# A helical minibinder against an archaeal Roadblock/LC7 domain

The binder covers a mostly helical surface of a Roadblock/LC7 domain-containing protein from a Thermoplasmatales archaeon. Small and hydrophobic side chains run along the middle of this surface, with charged residues and loops at its edges. The binder has 69 residues, and its second helix makes most of the contacts.

Target sequence: MKSMTKNYKEILRELEMEKGVEGVFIVSRDGLPVYTNIENFHVEVFSAMVATILSSAEIAIDEIKGGVPKFVVIEGKNRKIVVGGAGPDYLIAVVTSPDVEFLDLMQKIGKELGKND

Starting binder: SEEEKEREKEEIREALLTLIPIKKNALEIVQERHAKREGEDAEQDARTIRKLKRDIRILKRALAALEAE

The predicted pose of the binder on its target:
Amino acid sequence: MKSMTKNYKEILRELEMEKGVEGVFIVSRDGLPVYTNIENFHVEVFSAMVATILSSAEIAIDEIKGGVPKFVVIEGKNRKIVVGGAGPDYLIAVVTSPDVEFLDLMQKIGKELGKND
Amino acid sequence: SEEEKEREKEEIREALLTLIPIKKNALEIVQERHAKREGEDAEQDARTIRKLKRDIRILKRALAALEAE
Repeated sequence: MKSMTKNYKEILRELEMEKGVEGVFIVSRDGLPVYTNIENFHVEVFSAMVATILSSAEIAIDEIKGGVPKFVVIEGKNRKIVVGGAGPDYLIAVVTSPDVEFLDLMQKIGKELGKND
Repeated sequence: SEEEKEREKEEIREALLTLIPIKKNALEIVQERHAKREGEDAEQDARTIRKLKRDIRILKRALAALEAE
């Protein structure tokens, strides 16, 4: 488990404090939970699902020569999940209400986590 | 409720049992394609194969964890 710098922790806290953000998750690309700010949440299945969703999106966009995905958005009736890569070893997933706009912060966190490889 | 929780668990199990064969079939398709390709296309196939193999491991681990509950 890699340690995080104070900059990563501060950026994570900013994202967690954004209006409408209900949960923030860091997951290894092997589908194992690394971090979440949500209590009483059964994170194992969620982590496996978002990891394989991101993997499938990466395969799909690669098949059409589209590069790598910036993020994957899953819009349900009551909530949104936004998933993005965080370097070669991790991903970040954020659960929000449907109207939240925070992709810049999410991309910043992913970039900083990738540097700690 | 307890009945709702058990229904959700069964739905998750069924999804995992569905996804694993889908990923295995995709893996077989890409492995056959990989054997016929070179250069950047072969490198793409290698990336896809690694991700599909990892996905299958992830899904099998999740199913095992769910069944242990």

Effects on binding are inferred from computed models of the complex and ratings of their interfaces, so neither structures nor outcomes are measured. All mutations are in the binder, and each design is built on and compared with the template, the best design so far.

## The middle of helix 2

Design 1 combines K51F, L52Y and I58E. Binder K51 and L52 lie against target I59, K51 also pairs with target E58, and binder I58 contacts target D30, G31, A48 and T52. Predicted affinity decreases sharply, and the complex cannot be modelled reliably. Losing a salt bridge and placing a carboxylate near target D30 are both plausible causes.

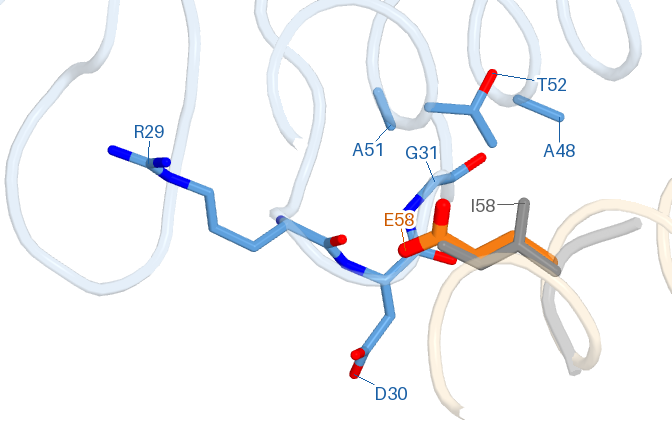
I58E near target D30, G31, A48 and T52, with the old side chain gray, the new one orange and target residues blue. Each close-up shows one of several predicted models, with close polar atoms joined by dashes; the text counts only contacts that most of the models share.

Design 2 carries K51R, D55E and L59F. Binder K51 makes the salt bridge to target E58, while D55 and L59 rest against target T52, with D55 also hydrogen bonding to target S55. The set is predicted to diminish binding and yields no dependable placement. Each replacement keeps its chemical class but is larger, which may crowd the interface.

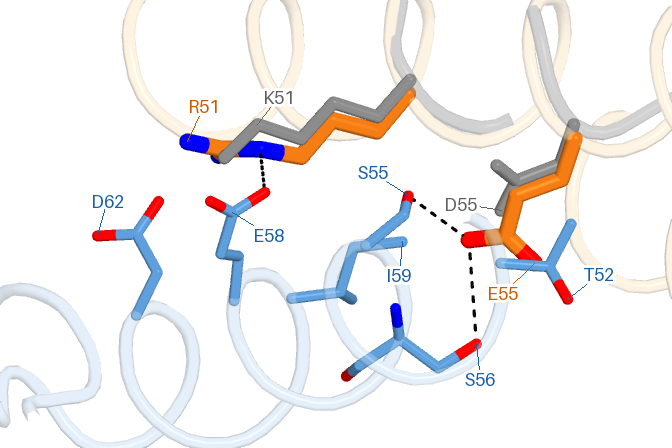
D55E and K51R with target T52, S55, E58 and I59.

## The two ends of the helix 2 contact

Design 3 pairs P21A, at a helix 1 position with no lasting target contact, with Q44V. Binder Q44 hydrogen bonds to target K65 and the backbone of target D62. Predicted affinity increases, and this becomes the template. V44 still leans on D62 without the hydrogen bonds, binder L19 now reaches target M49, and binder E40 meets target K65. Removing the proline may steady helix 1, though the two effects cannot be separated.

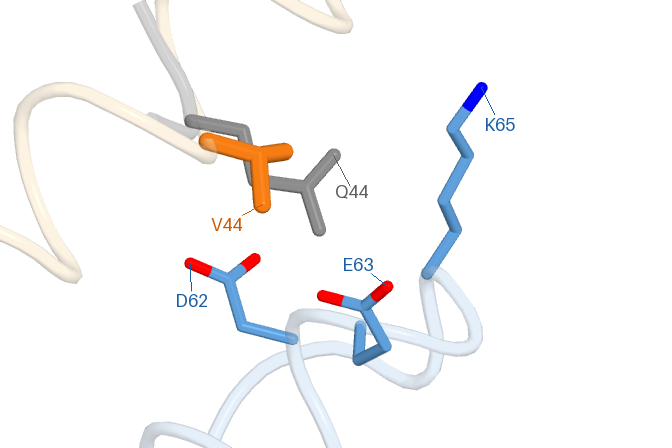
Q44V beside target D62, E63 and K65.

Design 4 introduces I22E, E28K, I29A and I58A. The first three are in helix 1 and do not engage the target, whereas I58 fills the space by target D30, G31, A48 and T52. Together they are predicted to boost binding, and all four enter the template. A58 only grazes the target, but binder A65 gains contact with target E44, and binder E69 hydrogen bonds to target H42. A smaller residue at 58 may let the end of the helix settle closer, although the helix 1 mutations could also contribute.

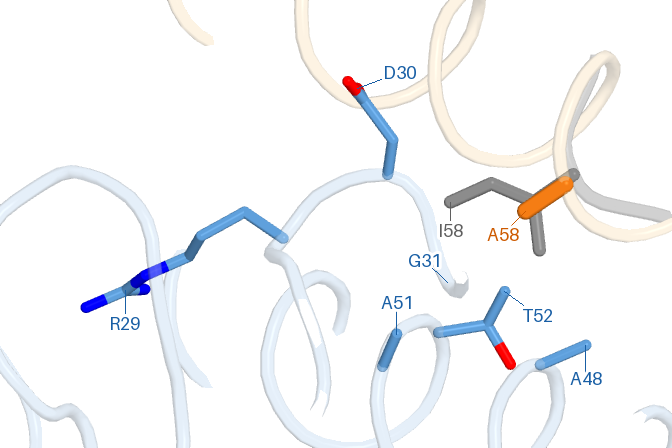
I58A facing target D30, G31, A48 and T52.

## The target's D30 loop and neighbouring sites

Design 5 makes L19F, K23E, R57H and R61W. In helix 1, L19 touches target M49 and K23 hydrogen bonds to target S56. In helix 2, R57 brushes target D30, while R61 hydrogen bonds to the D30 backbone and lies against target L32. Predicted affinity decreases steeply. F19 and W61 keep their nonpolar contacts, but E23 and H57 disengage, and the loss of both hydrogen bonds probably matters.

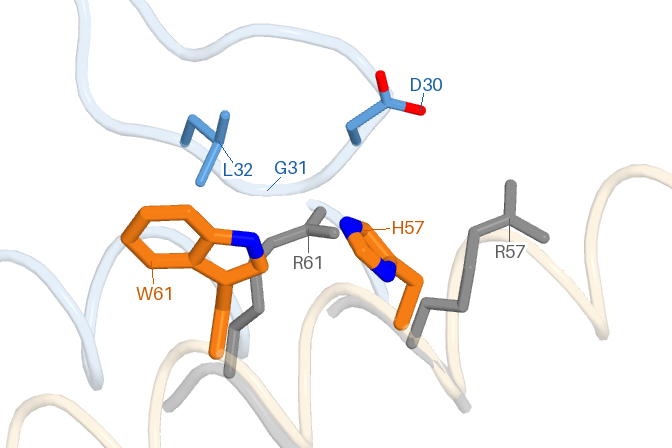
R61W and R57H by target D30, G31 and L32.

Design 6 tests L19K, R57L, A58L and E69D. Binder L19 contacts target M49, R57 and A58 skim the target's D30 loop, and E69 bonds to target H42. These mutations are predicted to diminish binding greatly. L58 fits against target D30, A48 and T52, but the other three positions lose contact. Refilling that space does not compensate, consistent with a preference for a small residue at 58.

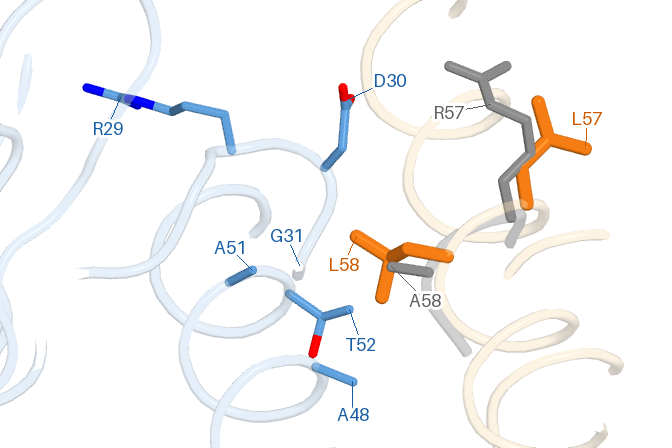
A58L and R57L near target D30, A48 and T52.

Design 7 combines the reversion V44Q with R61N and E67L. Binder V44 sits against target D62 and K65, R61 holds the target's D30 loop, and E67 has no persistent partner. Predicted affinity decreases. Q44 regains its bond to the D62 backbone, but N61, perhaps too short, loses the D30 bond and hardly reaches L32. Binder R54 also trades a bond to the backbone of target R29 for a salt bridge with D30.

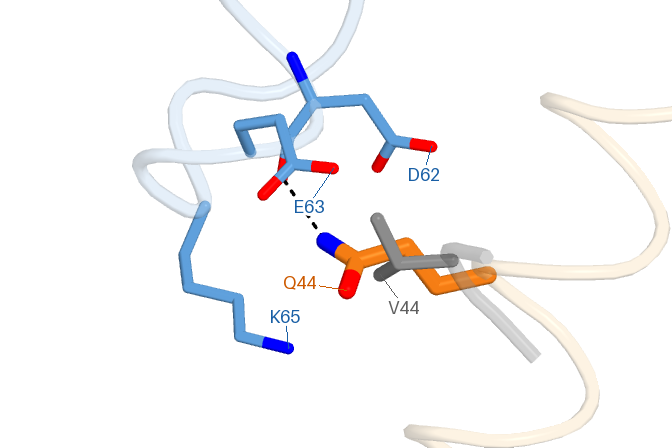
V44Q with target D62, E63 and K65.

Design 8 replaces two arginines through R47N and R61Y. Binder R47 pairs with target D62, and R61 contacts target D30 and L32. A large decrease in predicted affinity follows. N47 scarcely reaches D62, and Y61 keeps only L32. The likely cost is a lost polar anchor at each end of the interface.

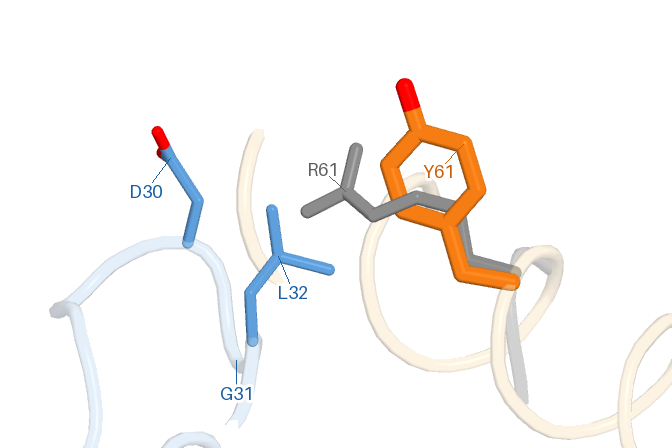
R61Y alongside target D30, G31 and L32.

Design 9 carries L19N, E40D, D55N and R57E. Binder L19 touches target M49, E40 touches target K65, D55 contacts target T52 and S55, and R57 grazes target D30. The combination is predicted to diminish binding. N55 preserves both contacts, but N19 nearly loses M49, and D40 and E57 have no regular partner. Binder K23 and R54 also lose their hydrogen bonds, suggesting that the damage is spread around the edges.

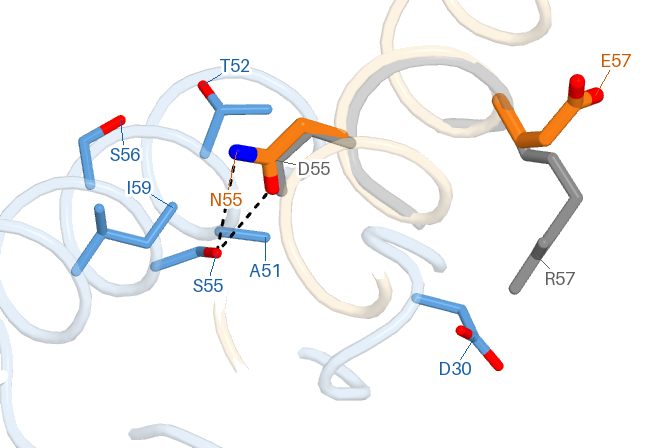
D55N and R57E with target D30, T52 and S55.

Design 10 brings D41N, T48V and R61H. Binder D41 pairs with target K65, T48 rests on target I59, and R61 bonds to the backbone of target D30. Predicted affinity decreases markedly. V48 retains I59, but N41 gives up the salt bridge and H61 keeps only target L32. New salt bridges from binder R54 and R57 to D30 do not make up the loss. Every replacement for R61 drops the backbone bond, which may explain their shared decline.

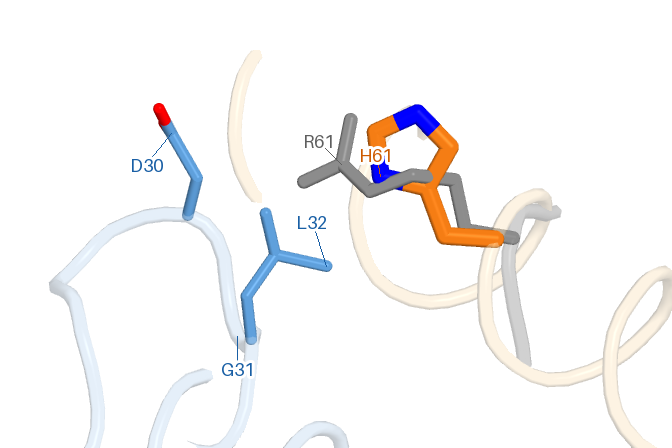
R61H next to target D30, G31 and L32.

## The acidic edge at target D62 and E63

Design 11 makes R33Q, R47K and L59E. Binder R33 and R47 pair with target E63 and D62 respectively, and L59 covers target T52. The trio is predicted to diminish binding severely, leaving the binder's position uncertain. Lysine keeps the charge at 47, so neutralizing 33 and putting an acid at a nonpolar contact seem the likelier causes.

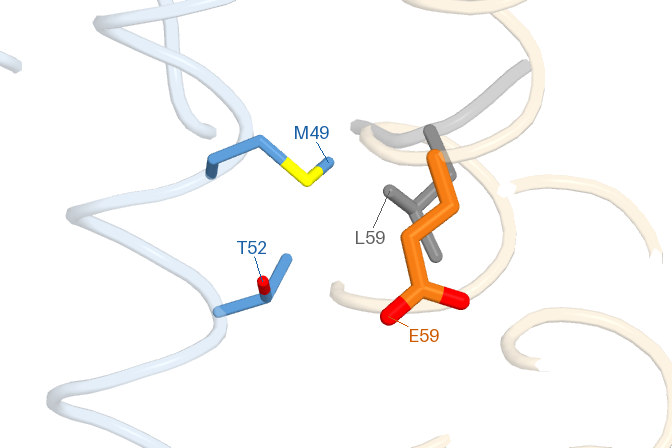
L59E near target M49 and T52.

Design 12 combines L19F, R33M and R47E, changing the binder's contacts with target M49, E63 and D62 respectively. Again predicted affinity decreases sharply, with no trustworthy model of the complex. Both arginines are gone, and E47 would probably repel D62.

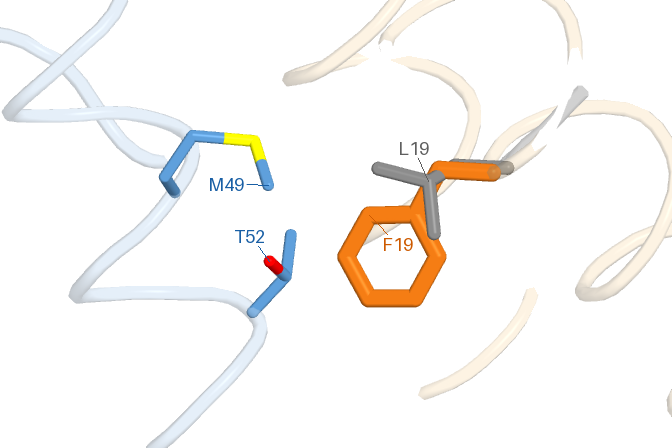
L19F with target M49 and T52.

Design 13 has just R33F and E69D. Binder R33 supplies the salt bridge to target E63, and the terminal E69 bonds to target H42. The pair is predicted to diminish binding substantially, and no reliable arrangement emerges. Phenylalanine cannot balance E63, and aspartate may be too short for H42, as design 6 also suggests.

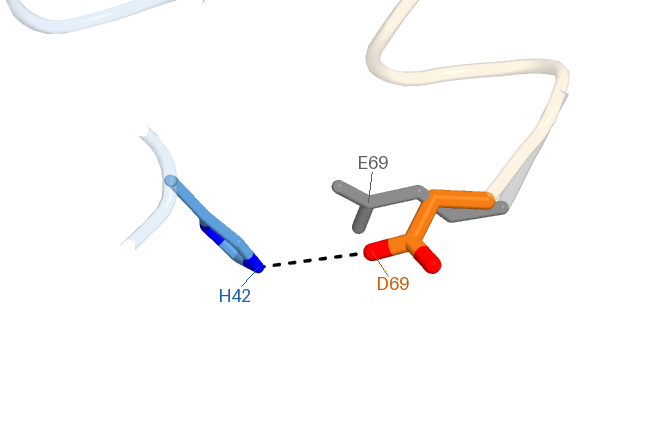
E69D and target H42.

Design 14 introduces L16P, R47H, R54K and E69R. Binder L16 lightly touches target M49, R47 pairs with target D62, R54 contacts target R29 and D30, and E69 bonds to target H42. The decrease in predicted affinity is large, and the docking is unresolved. Proline may disrupt helix 1, and mostly neutral histidine is an unlikely substitute in a salt bridge.

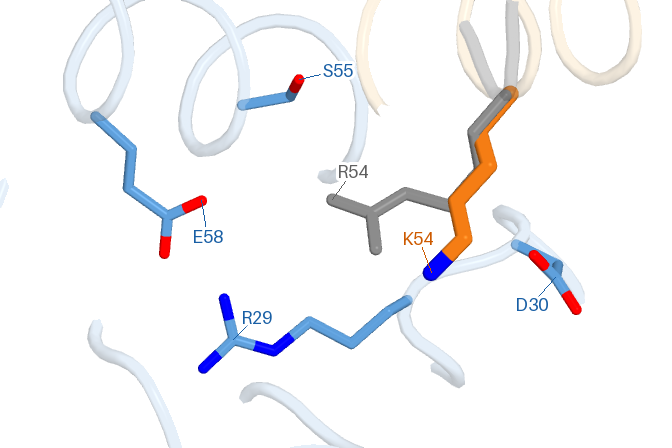
R54K near target R29, D30, S55 and E58.

Design 15 tests R33H, V44E, T48V and A62Q. In that order, the old residues contact target E63, D62 with K65, I59 and V45. This set is predicted to diminish binding strongly, and the models offer no convincing placement. It removes positive charge and adds negative charge at an acidic edge, while glutamine may crowd target V45.

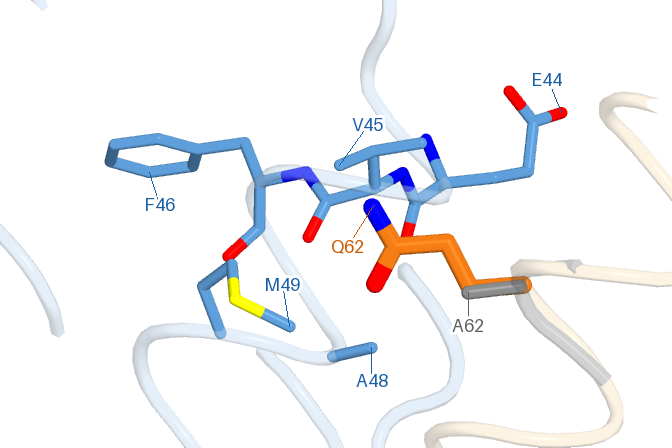
A62Q overlaid on the template's pose, near target E44, V45, A48 and M49.

Design 16 carries V44R, T48S and L59Y. Binder V44 lies against target D62 and K65, T48 against target I59, and L59 against target T52. Predicted affinity decreases. Yet R44 adds a salt bridge and a backbone bond to D62, S48 keeps I59, and Y59 hydrogen bonds to T52 and reaches target M49. Binder E40 and D41 both lose target K65, perhaps because the arginine displaces it, and that may outweigh the gains.

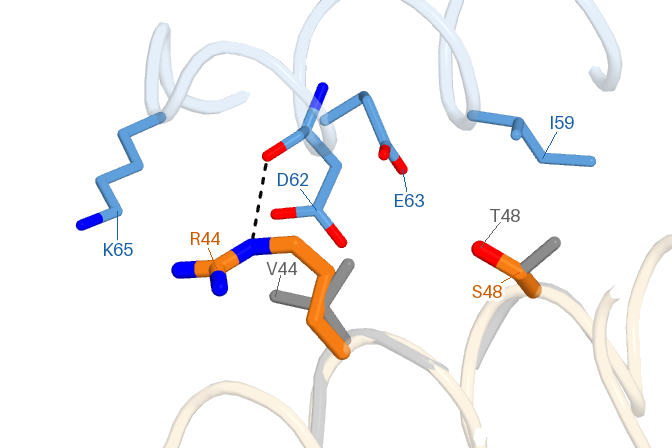
V44R and T48S with target I59, D62, E63 and K65.

## Positions outside the contact surface

Design 17 combines E38Q, in the loop between the helices, with R50F and E67L in helix 2. None of the old residues contacts the target consistently. The mutations are predicted to boost binding and are kept. The new side chains also stay clear of the target, so contacts do not explain the gain.

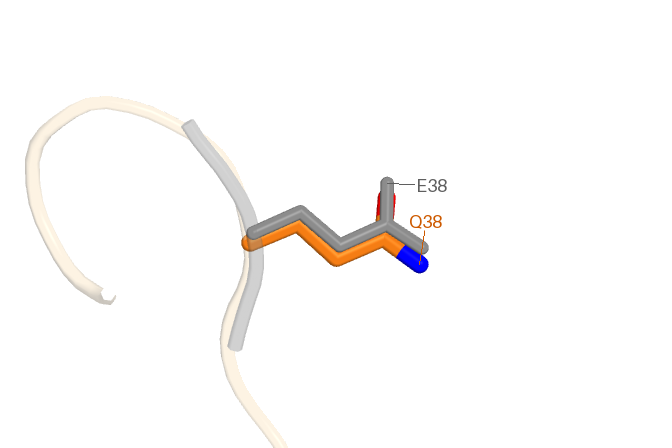
E38Q, with no target residue close enough to be shown.

## The resulting complex

Design 17 is the best overall, with a confidently modelled interface and a large increase in predicted affinity over the start. It carries P21A, I22E, E28K, I29A, E38Q, Q44V, R50F, I58A and E67L.

Final binder: SEEEKEREKEEIREALLTLIAEKKNALKAVQERHAKRQGEDAEVDARTIFKLKRDIRALKRALAALLAE

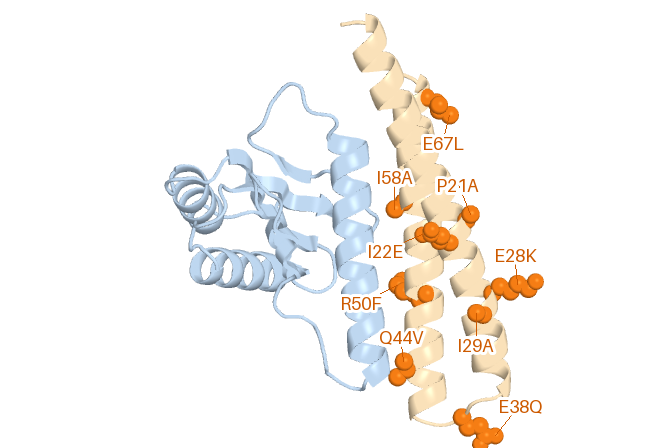
The final complex, with the target pale blue, the binder pale orange and side chains that differ from the start as orange spheres.

## What this target wants from a binder

Because mutations always come in groups, the preferences of individual positions remain inferences. The predictions favor arginines at binder positions 33 and 47, facing target E63 and D62, with binder K51 pairing with target E58 and binder D41 with target K65. At the target's loop they favor binder R54 and R61, which bond to the backbones of R29 and D30. Binder K23, D55 and E69 add hydrogen bonds to target S56, S55 and H42.

Between these anchors, the models favor modest aliphatic side chains. Binder I12, L19, L52 and L59 cover target V45, M49, I59 and T52, with T48 also against I59. Valine suits binder position 44, and alanine suits 58, 62 and 65.

The predictions argue against replacing the anchoring arginines, placing acids at 44, 47, 58 or 59, shortening E69, putting proline in helix 1, or enlarging side chains along the middle of helix 2. Extra contacts bring no predicted benefit when existing anchors are lost along with them.